# Mutating a minibinder against a bacterial hydrogenase maturation protease

The target is a bacterial hydrogenase maturation protease, a type of enzyme that trims the large subunit of a hydrogenase during its assembly.

Target sequence: MSGASTAEAPGRGTLPATAGTLVIGLGNPVLGDDGVGWLVVRRADARWAEARRARAPGVDFDLLAVGGLALMERLVGARRAILVDAVLTGLDPAGTVRLLEPGTIPGRDATHLDSPHDVTLRTALELGRTLGAALPDEIAIVTIEAQRVGEFTERLTPAVAAAVPGAVEQVLALLGDR

The binder is a three-helix miniprotein of 66 residues.

Starting binder sequence: SMTKEELAREVLKEYYFQLVDYTGGKMSFEELLEIMIEVLDKYAEFFKKYPEVPFSEFLKQLKERQ

Computed backbone of the complex, before any changes:
């Protein structure tokens, strides 16, 4: 007794696949500075397309406002991922851009980004391990220190907005450094 | 590392309304959490065969079998 006439159709609802480098903006574009990752990735995507159109294969860009399971699903199959995310550590001035790798910063929680999405990345990695998913060999994280998140607005604070060009250059540098 | 319950809590936060829809509503949080643990166990077996099918589609297929 099947519940639906379209149930069991193979291939329906399959995940998009990226075999090379995947650049993901994390965050929520209507929660103030929490949207900065989306803006950086949109701009990096546009700059990459203009400069590298004939070389576009092997690099995909995406924007996610999701939890760890959906992040894991998007990562599966990529050889490399570059994540762009806001952090609210209080340890750096707002607008500070940093390049991090999971497990590369001993003594400071290496996987802790102190952002709404810190648990998201940890959950994605743990689910991938538990499921045996093919996660990327390399994950780079470009962080932008936020000043204010949680307000219902698309606007970035001035310090975070000013950081966007430098963060875009960091993403493009990572892509050129293949 | 995360426990099975911790993982299920995070996935439940992500898929709360879809799980409520799957269960037909009117479940306590504790009942939803236990159901999510069971769903994730089933998903782990499903993933071995169909890793390209997203969890949201898997959950829809589970509902359709009810």
């Amino acid at each position: 007794m099947s519940g639906a006439s379209t149930a069991e159709a193979p291939g329906r609802g399959t995940l998009p696949a990226t075999a090379g480098t995947l650049v993901i903006g994390l965050g929520n574009p209507v929660l103030g500075d929490d949207g900065v990752g989306w803006l950086v990735v949109r701009r990096a995507d546009a700059r990459w397309a203009e400069a590298r159109r004939a070389r576009a294969p092997g690099v995909d860009f995406d924007l996610l406002a999701v939890g760890g399971l959906a992040l894991m699903e998007r990562l599966v199959g990529a050889r490399r991922a570059i994540l762009v995310d806001a952090v609210l550590t209080g340890l750096d001035p707002a607008g500070t851009v940093r390049l991090l790798e999971p497990g590369t910063i001993p003594g400071r929680d290496a996987t802790h980004l102190d952002s709404p999405h810190d648990v998201t990345l940890r959950t994605a990695l743990e689910l991938g391990r538990t499921l045996g998913a093919a996660l990327p060999d390399e994950i780079a994280i470009v962080t932008i220190e936020a000043q204010r998140v949680g307000e219902f607005t698309e606007r970035l604070t001035p310090a975070v907005a000013a950081a966007v060009p430098g963060a875009v250059e960091q993403v493009l540098a990572l892509l050129g450094d293949r | 590392s995360m426990t099975k319950e911790e993982l299920a809590r995070e996935v439940l936060k992500e898929y709360y309304f879809q799980l409520v829809d799957y269960t037909g509503g009117k479940m306590s949080f504790e009942e939803l959490l236990e159901i999510m643990i069971e769903v994730l166990d089933k998903y782990a077996e499903f993933f071995k065969k169909y890793p390209e099918v997203p969890f949201s589609e898997f959950l829809k297929q589970l509902k359709e079998r009810q």

The site on the target comprises two helical stretches, G68 to E73 and V119 to L131, with the adjoining loop residues G67, G132 and A133. It offers leucine side chains, backbone groups and a few charges.

Every structure and effect described here is predicted, and none is measured. Each trial is compared with the parent sequence, meaning the best design so far.

## Trial 1: R65E

Binder R65, at the end of helix 3, has no stable contact with the target. For R65E, predicted binding to the target is steady. The glutamate makes no lasting contact either, which may explain why reversing the charge matters little. The binder shifts and its M2 leaves target T123. The starting design remains the parent.

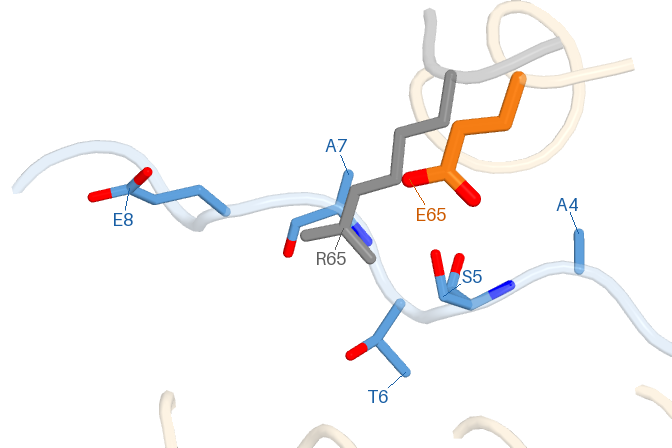
R65E near target residues A4 to E8, with the old side chain gray, the new one orange and the target's residues blue. Throughout, dashed lines are the polar contacts of just the one model drawn; the description keeps to bonds found in a majority of the models.

## Trial 2: E10D+Y15E

In binder helix 1, E10 rests against target V119 and T123, and Y15 against target L69. Variant E10D+Y15E is predicted to be affinity-lowering and is dropped.

D10 trades the packing for a salt bridge to target R122, while E15 still touches L69. As the binder moves, its E14 gains a hydrogen bond to target T120 but loses one to the G67 backbone, and its V11 and M2 leave L69 and T123, respectively. The new polar contacts apparently cannot repay these losses, though neither mutation is tested alone.

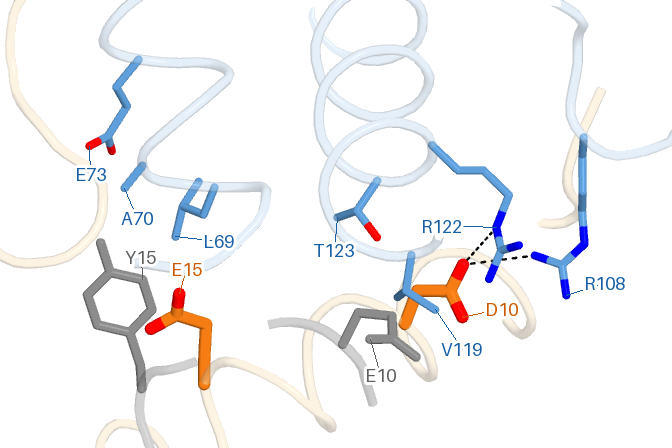
E10D+Y15E with target L69, V119, R122 and T123.

## Trial 3: M2Q+L7F+P54E

Binder M2, ahead of helix 1, touches target T123 and E126. L7, within that helix, touches target E126 and L127, and the loop residue P54 meets target T14 and L15. With M2Q+L7F+P54E, predicted binding deteriorates sharply versus the parent sequence, which is kept.

The variant cannot be placed reliably on the target. A bulky ring at position 7 might crowd the helix contact, and polar replacements might weaken packing at the other two positions, but these effects cannot be separated.

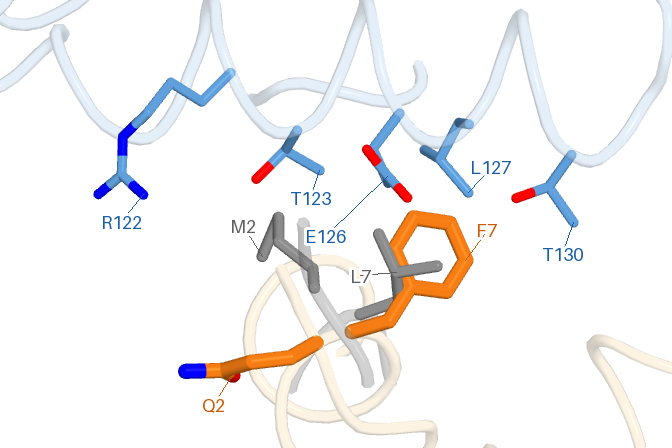
L7F and M2Q laid onto the parent's pose, beside target T123, E126 and L127.

## Trial 4: E52Q

Binder E52, in the loop before helix 3, lies against target T14 and shares a backbone-to-backbone hydrogen bond with target L15. For E52Q, predicted binding to the target is higher, and the variant becomes the parent sequence.

In the shifted pose, Q52 only grazes L15, while binder Y50 picks up target A9. The mutation removes a charge with little change in size, but its own contacts do not explain the gain.

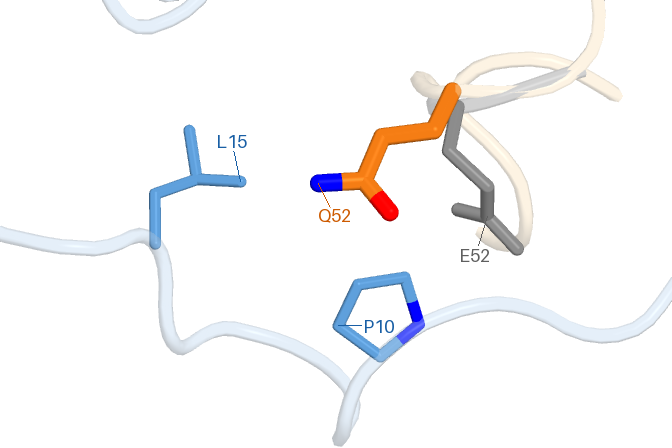
E52Q near target P10 and L15, with the old binder laid onto the new pose.

## Trial 5: L62K

Binder L62, in helix 3, holds no lasting target contact. Variant L62K is predicted to be affinity-preserving and is not retained.

The lysine also stays clear, but the pose changes. Binder L7 gains target T130, and binder L40 gains L127 and L131. Meanwhile, binder M2 loses T123, E10 loses V119, and E14 loses its bond to the L69 backbone. These changes may roughly cancel.

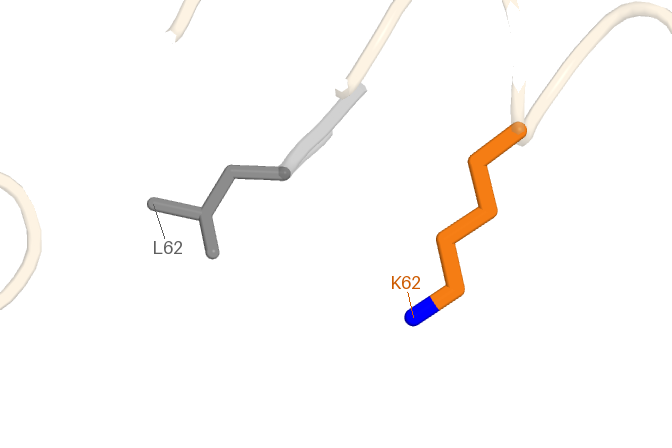
L62K with the old binder laid onto the new pose and no target residue close enough to draw.

## Trial 6: Q61I+E64A

In binder helix 3, Q61 brushes target A7, and E64 has no regular partner. With Q61I+E64A, predicted binding holds steady, and the parent sequence is unchanged. I61 packs against target P10, while A64 remains free. A nonpolar contact this far outside the main site seems to add little.

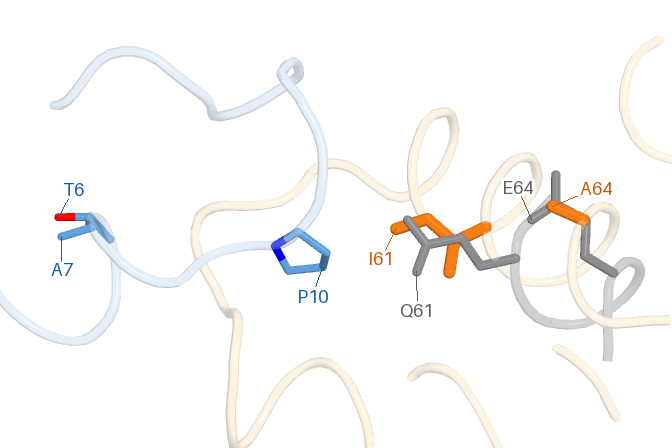
Q61I+E64A with target T6, A7 and P10.

## Trial 7: Y22L+F46L

Binder Y22, in helix 1, makes no stable target contact, and F46, in helix 2, only skims target G3 and T6. For Y22L+F46L, predicted binding to the target is much lower, so the pair is discarded.

Neither leucine engages the target, and binder Y50 leaves target A9 as the pose shifts. That hardly explains so large a decline. Removing two aromatic rings might instead disturb the binder's own packing.

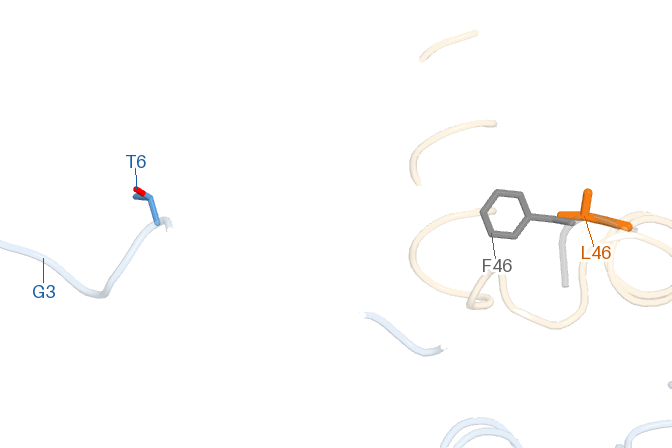
F46L with target G3 and T6.

## Trial 8: F46H+E64A

Binder F46 again starts in faint contact with target G3 and T6, and E64 with no steady partner. Variant F46H+E64A is predicted to be affinity-enhancing and becomes the parent sequence.

Neither new residue holds on to the target, so direct contacts leave the gain unexplained. Histidine keeps a ring at position 46 while adding polarity, which may suit it, but F46H is never tested alone. The pose shifts and binder Y50 loses target A9 here too, suggesting that this contact is dispensable.

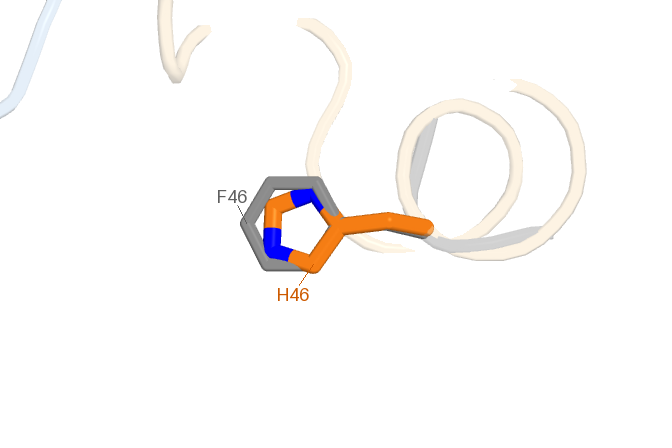
F46H with the old binder laid onto the new pose and no target residue near enough to show.

## Trial 9: Q52E+L62K

In the current parent, binder Q52 touches target T14 and bonds backbone to backbone with target L15, while L62 has no stable contact. With Q52E+L62K, predicted binding deteriorates, and both mutations are left behind.

E52 merely grazes target G11, K62 stays free, and binder P54 loses target T14 and L15 in the shifted pose. Release of this loop may contribute, although the pair does not isolate a cause.

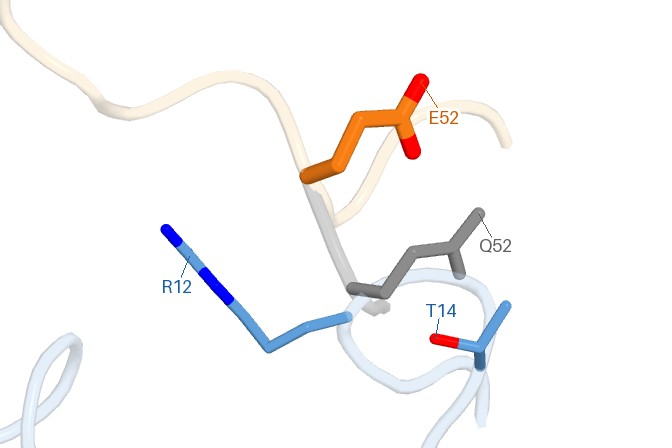
Q52E with target R12 and T14.

## Trial 10: P54I+F55Y

Binder P54 rests on target T14 and L15. F55, in helix 3, packs against target L69 and hydrogen-bonds through its backbone to E73. For P54I+F55Y, predicted binding to the target is far lower, and the parent stands.

No dependable pose emerges. Losing proline may loosen the turn into helix 3, or the tyrosine hydroxyl may sit poorly in a nonpolar contact.

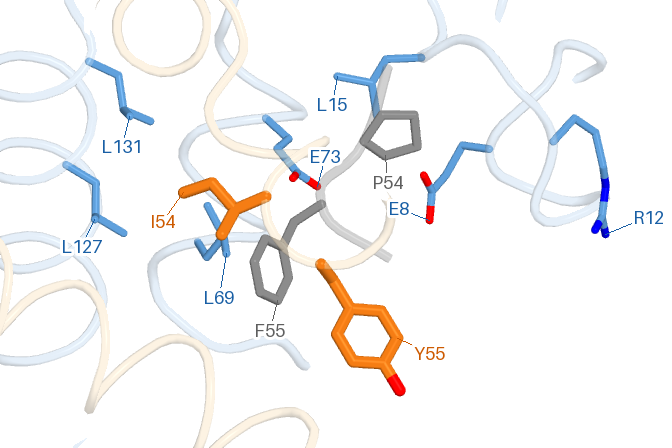
P54I+F55Y laid onto the parent's pose, beside target L15, L69 and E73.

## Trial 11: Q52E+L59I+L62K

Binder Q52 contacts target T14 and L15, whereas L59 and L62 in helix 3 have no lasting partners on the target. Variant Q52E+L59I+L62K is predicted to be affinity-lowering and is set aside.

The pose shifts, E52 keeps only a light touch on T14, and I59 and K62 remain unengaged. The result resembles trial 9, so L59I evidently does not rescue the other two mutations.

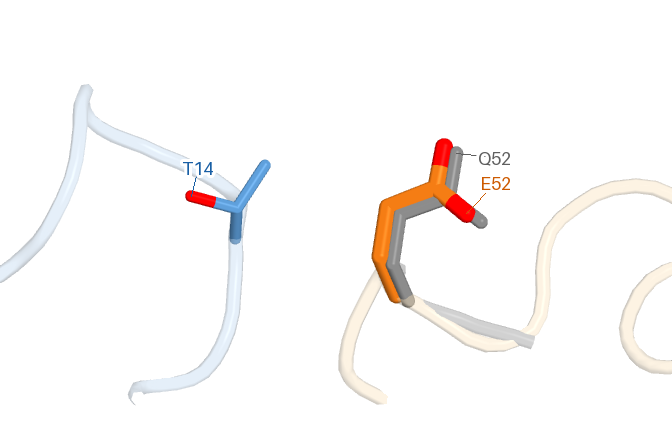
Q52E beside target T14.

## Trial 12: L33V+Q52E+R65E

Of these binder residues, only Q52 contacts the target consistently, at T14 and L15; L33 in helix 2 and R65 do not. With L33V+Q52E+R65E, predicted binding holds steady, and the parent is kept.

E52 retains the backbone bond to L15, which needs no particular side chain, and V33 and E65 make no stable contacts. Glutamate at position 52 thus appears tolerable in some combinations.

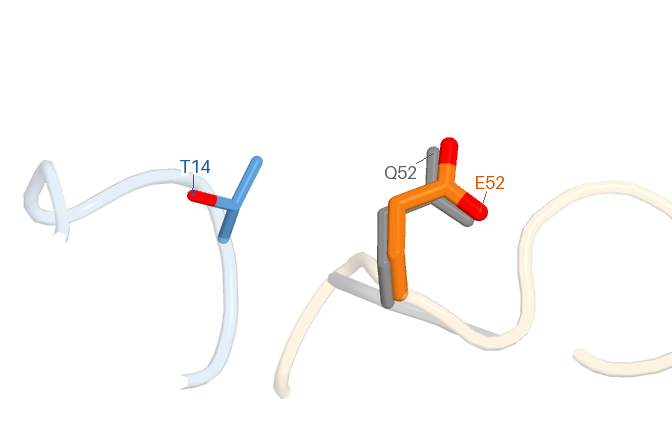
Q52E shown with target T14.

## Trial 13: E10D+E14G+F47H

Binder E10 lies on target V119 and T123. E14, also in helix 1, packs against target G67 and L69 and hydrogen-bonds to the backbone from G67 through A70. F47, in helix 2, covers target L131 and A133. For E10D+E14G+F47H, predicted binding to the target is much lower, and the variant is dropped.

No reliable complex is obtained. A carboxylate suits the free backbone amides at the start of a helix, and glycine removes this probable anchor. Shortening E10 and making position 47 polar could also contribute.

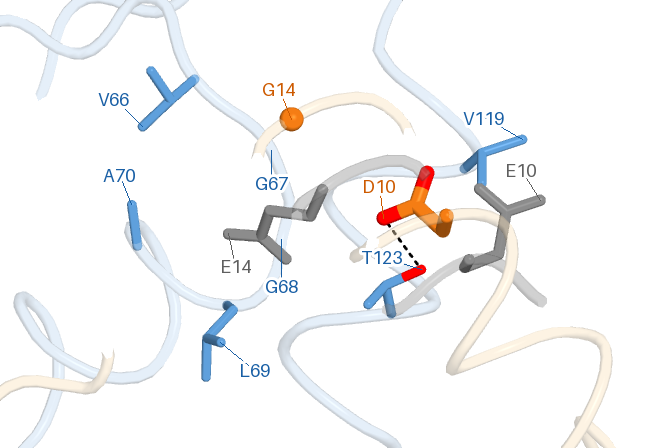
E10D and E14G with target G67 to A70, V119 and T123.

## Trial 14: V39A+Q52K+P54T

Binder V39, in helix 2, has no steady target contact, while Q52 and P54 both meet target T14 and L15. Variant V39A+Q52K+P54T is predicted to be affinity-lowering and is not carried forward.

K52 keeps the backbone bond to L15, T54 touches L15 and E73, and A39 stays clear. Both loop residues lose T14, but the cost might equally come from a more flexible loop or poorer packing within the binder.

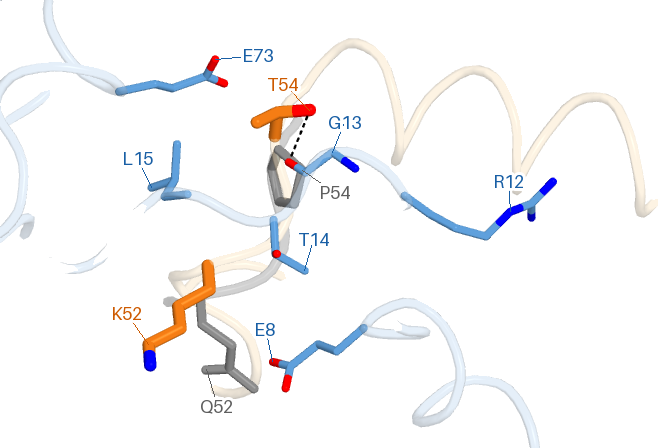
P54T and Q52K with target T14, L15 and E73.

## Trial 15: F29E+Q52E+R65E

Binder F29, in helix 2, and R65 lack stable target contacts, and Q52 meets target T14 and L15. With F29E+Q52E+R65E, predicted binding improves over the parent sequence, and this variant takes its place.

None of the new glutamates contacts the target consistently, and binder P54 loses target L15, so the interface offers no explanation. Trial 12 differs only in carrying L33V instead of F29E. Either F29E helps or L33V masks a benefit from the shared pair.

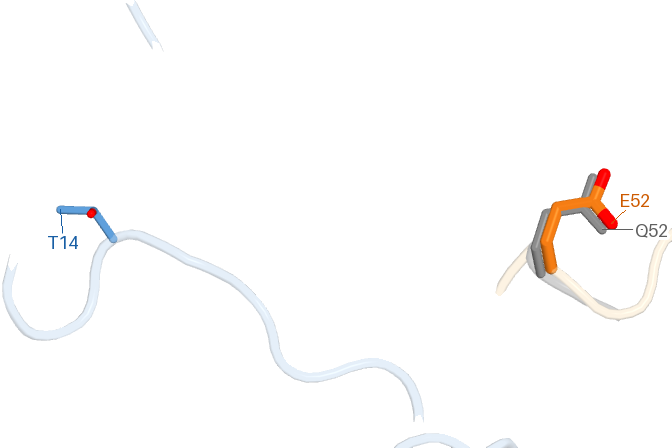
Q52E next to target T14.

## Trial 16: V11I+E14K

In binder helix 1, V11 packs against target L69 and L127, and E14 bonds to the target backbone from G67 to A70. For V11I+E14K, predicted binding to the target is far lower, and the parent remains.

The variant has no trustworthy pose. Lysine cannot accept hydrogen bonds from backbone amides, and its charge is ill suited to the start of a helix. This agrees with trial 13, although the larger isoleucine may also crowd the two leucines.

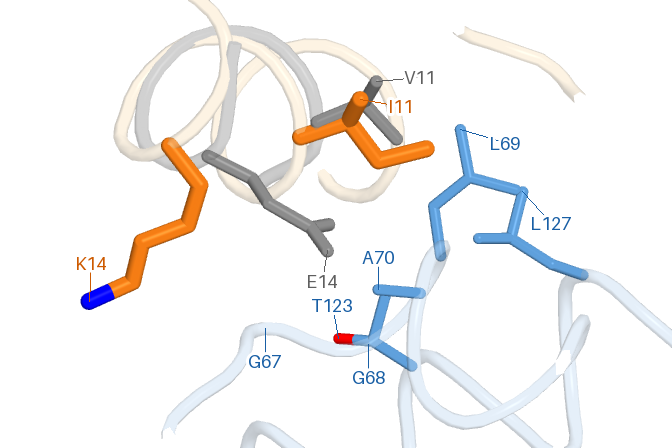
E14K and V11I laid onto the parent's pose, beside target G67 to A70 and L127.

## Trial 17: Y15L

Binder Y15, in helix 1, rests against target L69. Variant Y15L is predicted to be affinity-lowering and is discarded.

The new leucine still touches L69, but the pose shifts, binder V11 loses L69, and binder E14 loses its bond to G67. Both losses also accompany Y15E in trial 2. The tyrosine ring therefore seems to seat helix 1 in a way that a smaller nonpolar side chain cannot.

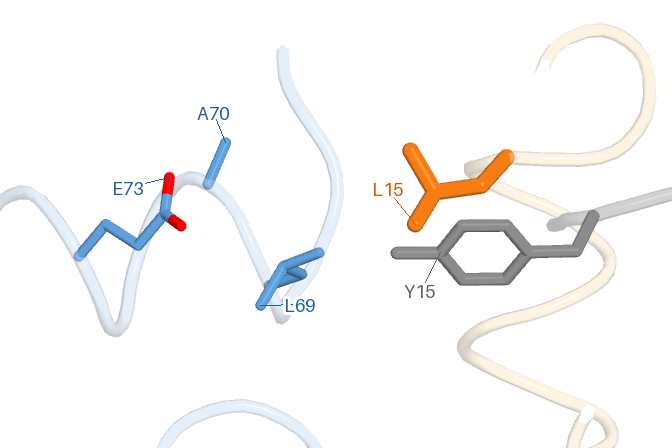
Y15L with target L69, A70 and E73.

## Trial 18: M2Q+Y43F+P54D

Binder M2 now lies against target R122 and E126. Y43, in helix 2, hydrogen-bonds to target E73 and touches L131, while P54 just brushes E73. With M2Q+Y43F+P54D, predicted binding deteriorates sharply, and the parent is retained.

No convincing placement is found. Phenylalanine lacks the hydroxyl that can bond to E73, aspartate may repel that same residue, and glutamine may pack less well than methionine. Their shares of the loss are unknown.

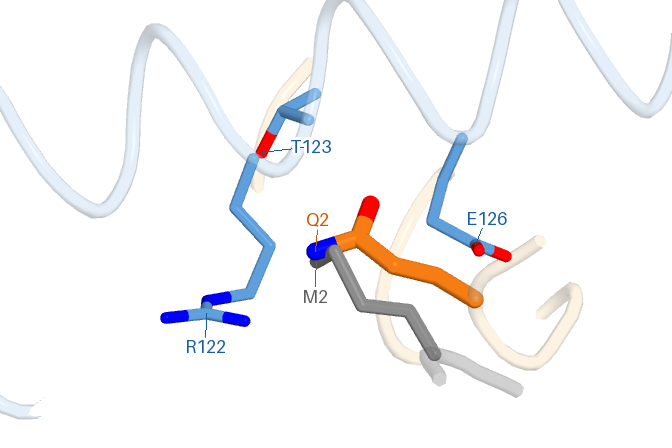
M2Q laid onto the parent's pose, beside target R122, T123 and E126.

## What this target wants from a binder

The best design comes from trial 15. It has a confidently modelled interface and is predicted to bind far better than the start. It carries F29E, F46H, E64A and R65E, with position 52 back at its original glutamate.

Final binder sequence: SMTKEELAREVLKEYYFQLVDYTGGKMSEEELLEIMIEVLDKYAEHFKKYPEVPFSEFLKQLKAEQ

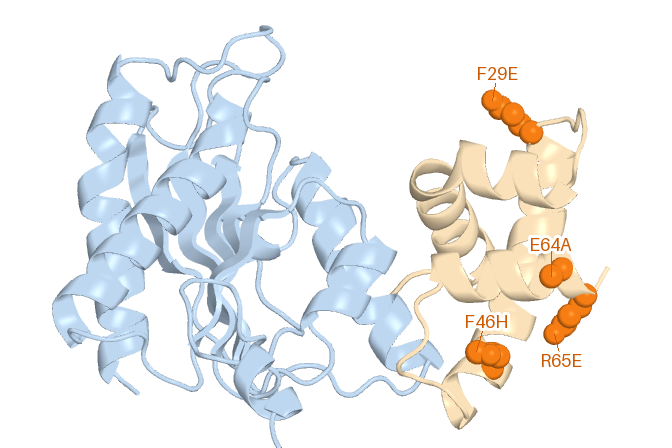
The final complex, with the target pale blue, the binder pale orange and side chains that differ from the start as orange spheres.

None of these four mutations makes a stable target contact. The predictions favor preserving the central interface and varying positions outside it, though such changes can also cost, as Y22L+F46L shows.

In binder helix 1, they favor a carboxylate at position 14 for the target's G67 to A70 backbone, and tyrosine at 15 against target L69. Aliphatic L7 and V11 cover target L127, with V11 also reaching L69. The long side chains of binder E10 and M2 lie on target V119 and T123, and on R122 and E126, respectively.

Elsewhere, the favored design keeps the Y43 hydroxyl for target E73, nonpolar F47 on target L131 and A133, and F55 on target L69 with its backbone bonded to E73. Apart from Y15, the evidence for these positions comes from modelled contacts and combined mutations.

The predictions argue against removing or reversing the charge of binder E14, shrinking Y15, or trading packing for a salt bridge. Replacing binder P54 also calls for caution, since every combination that does so lowers predicted binding.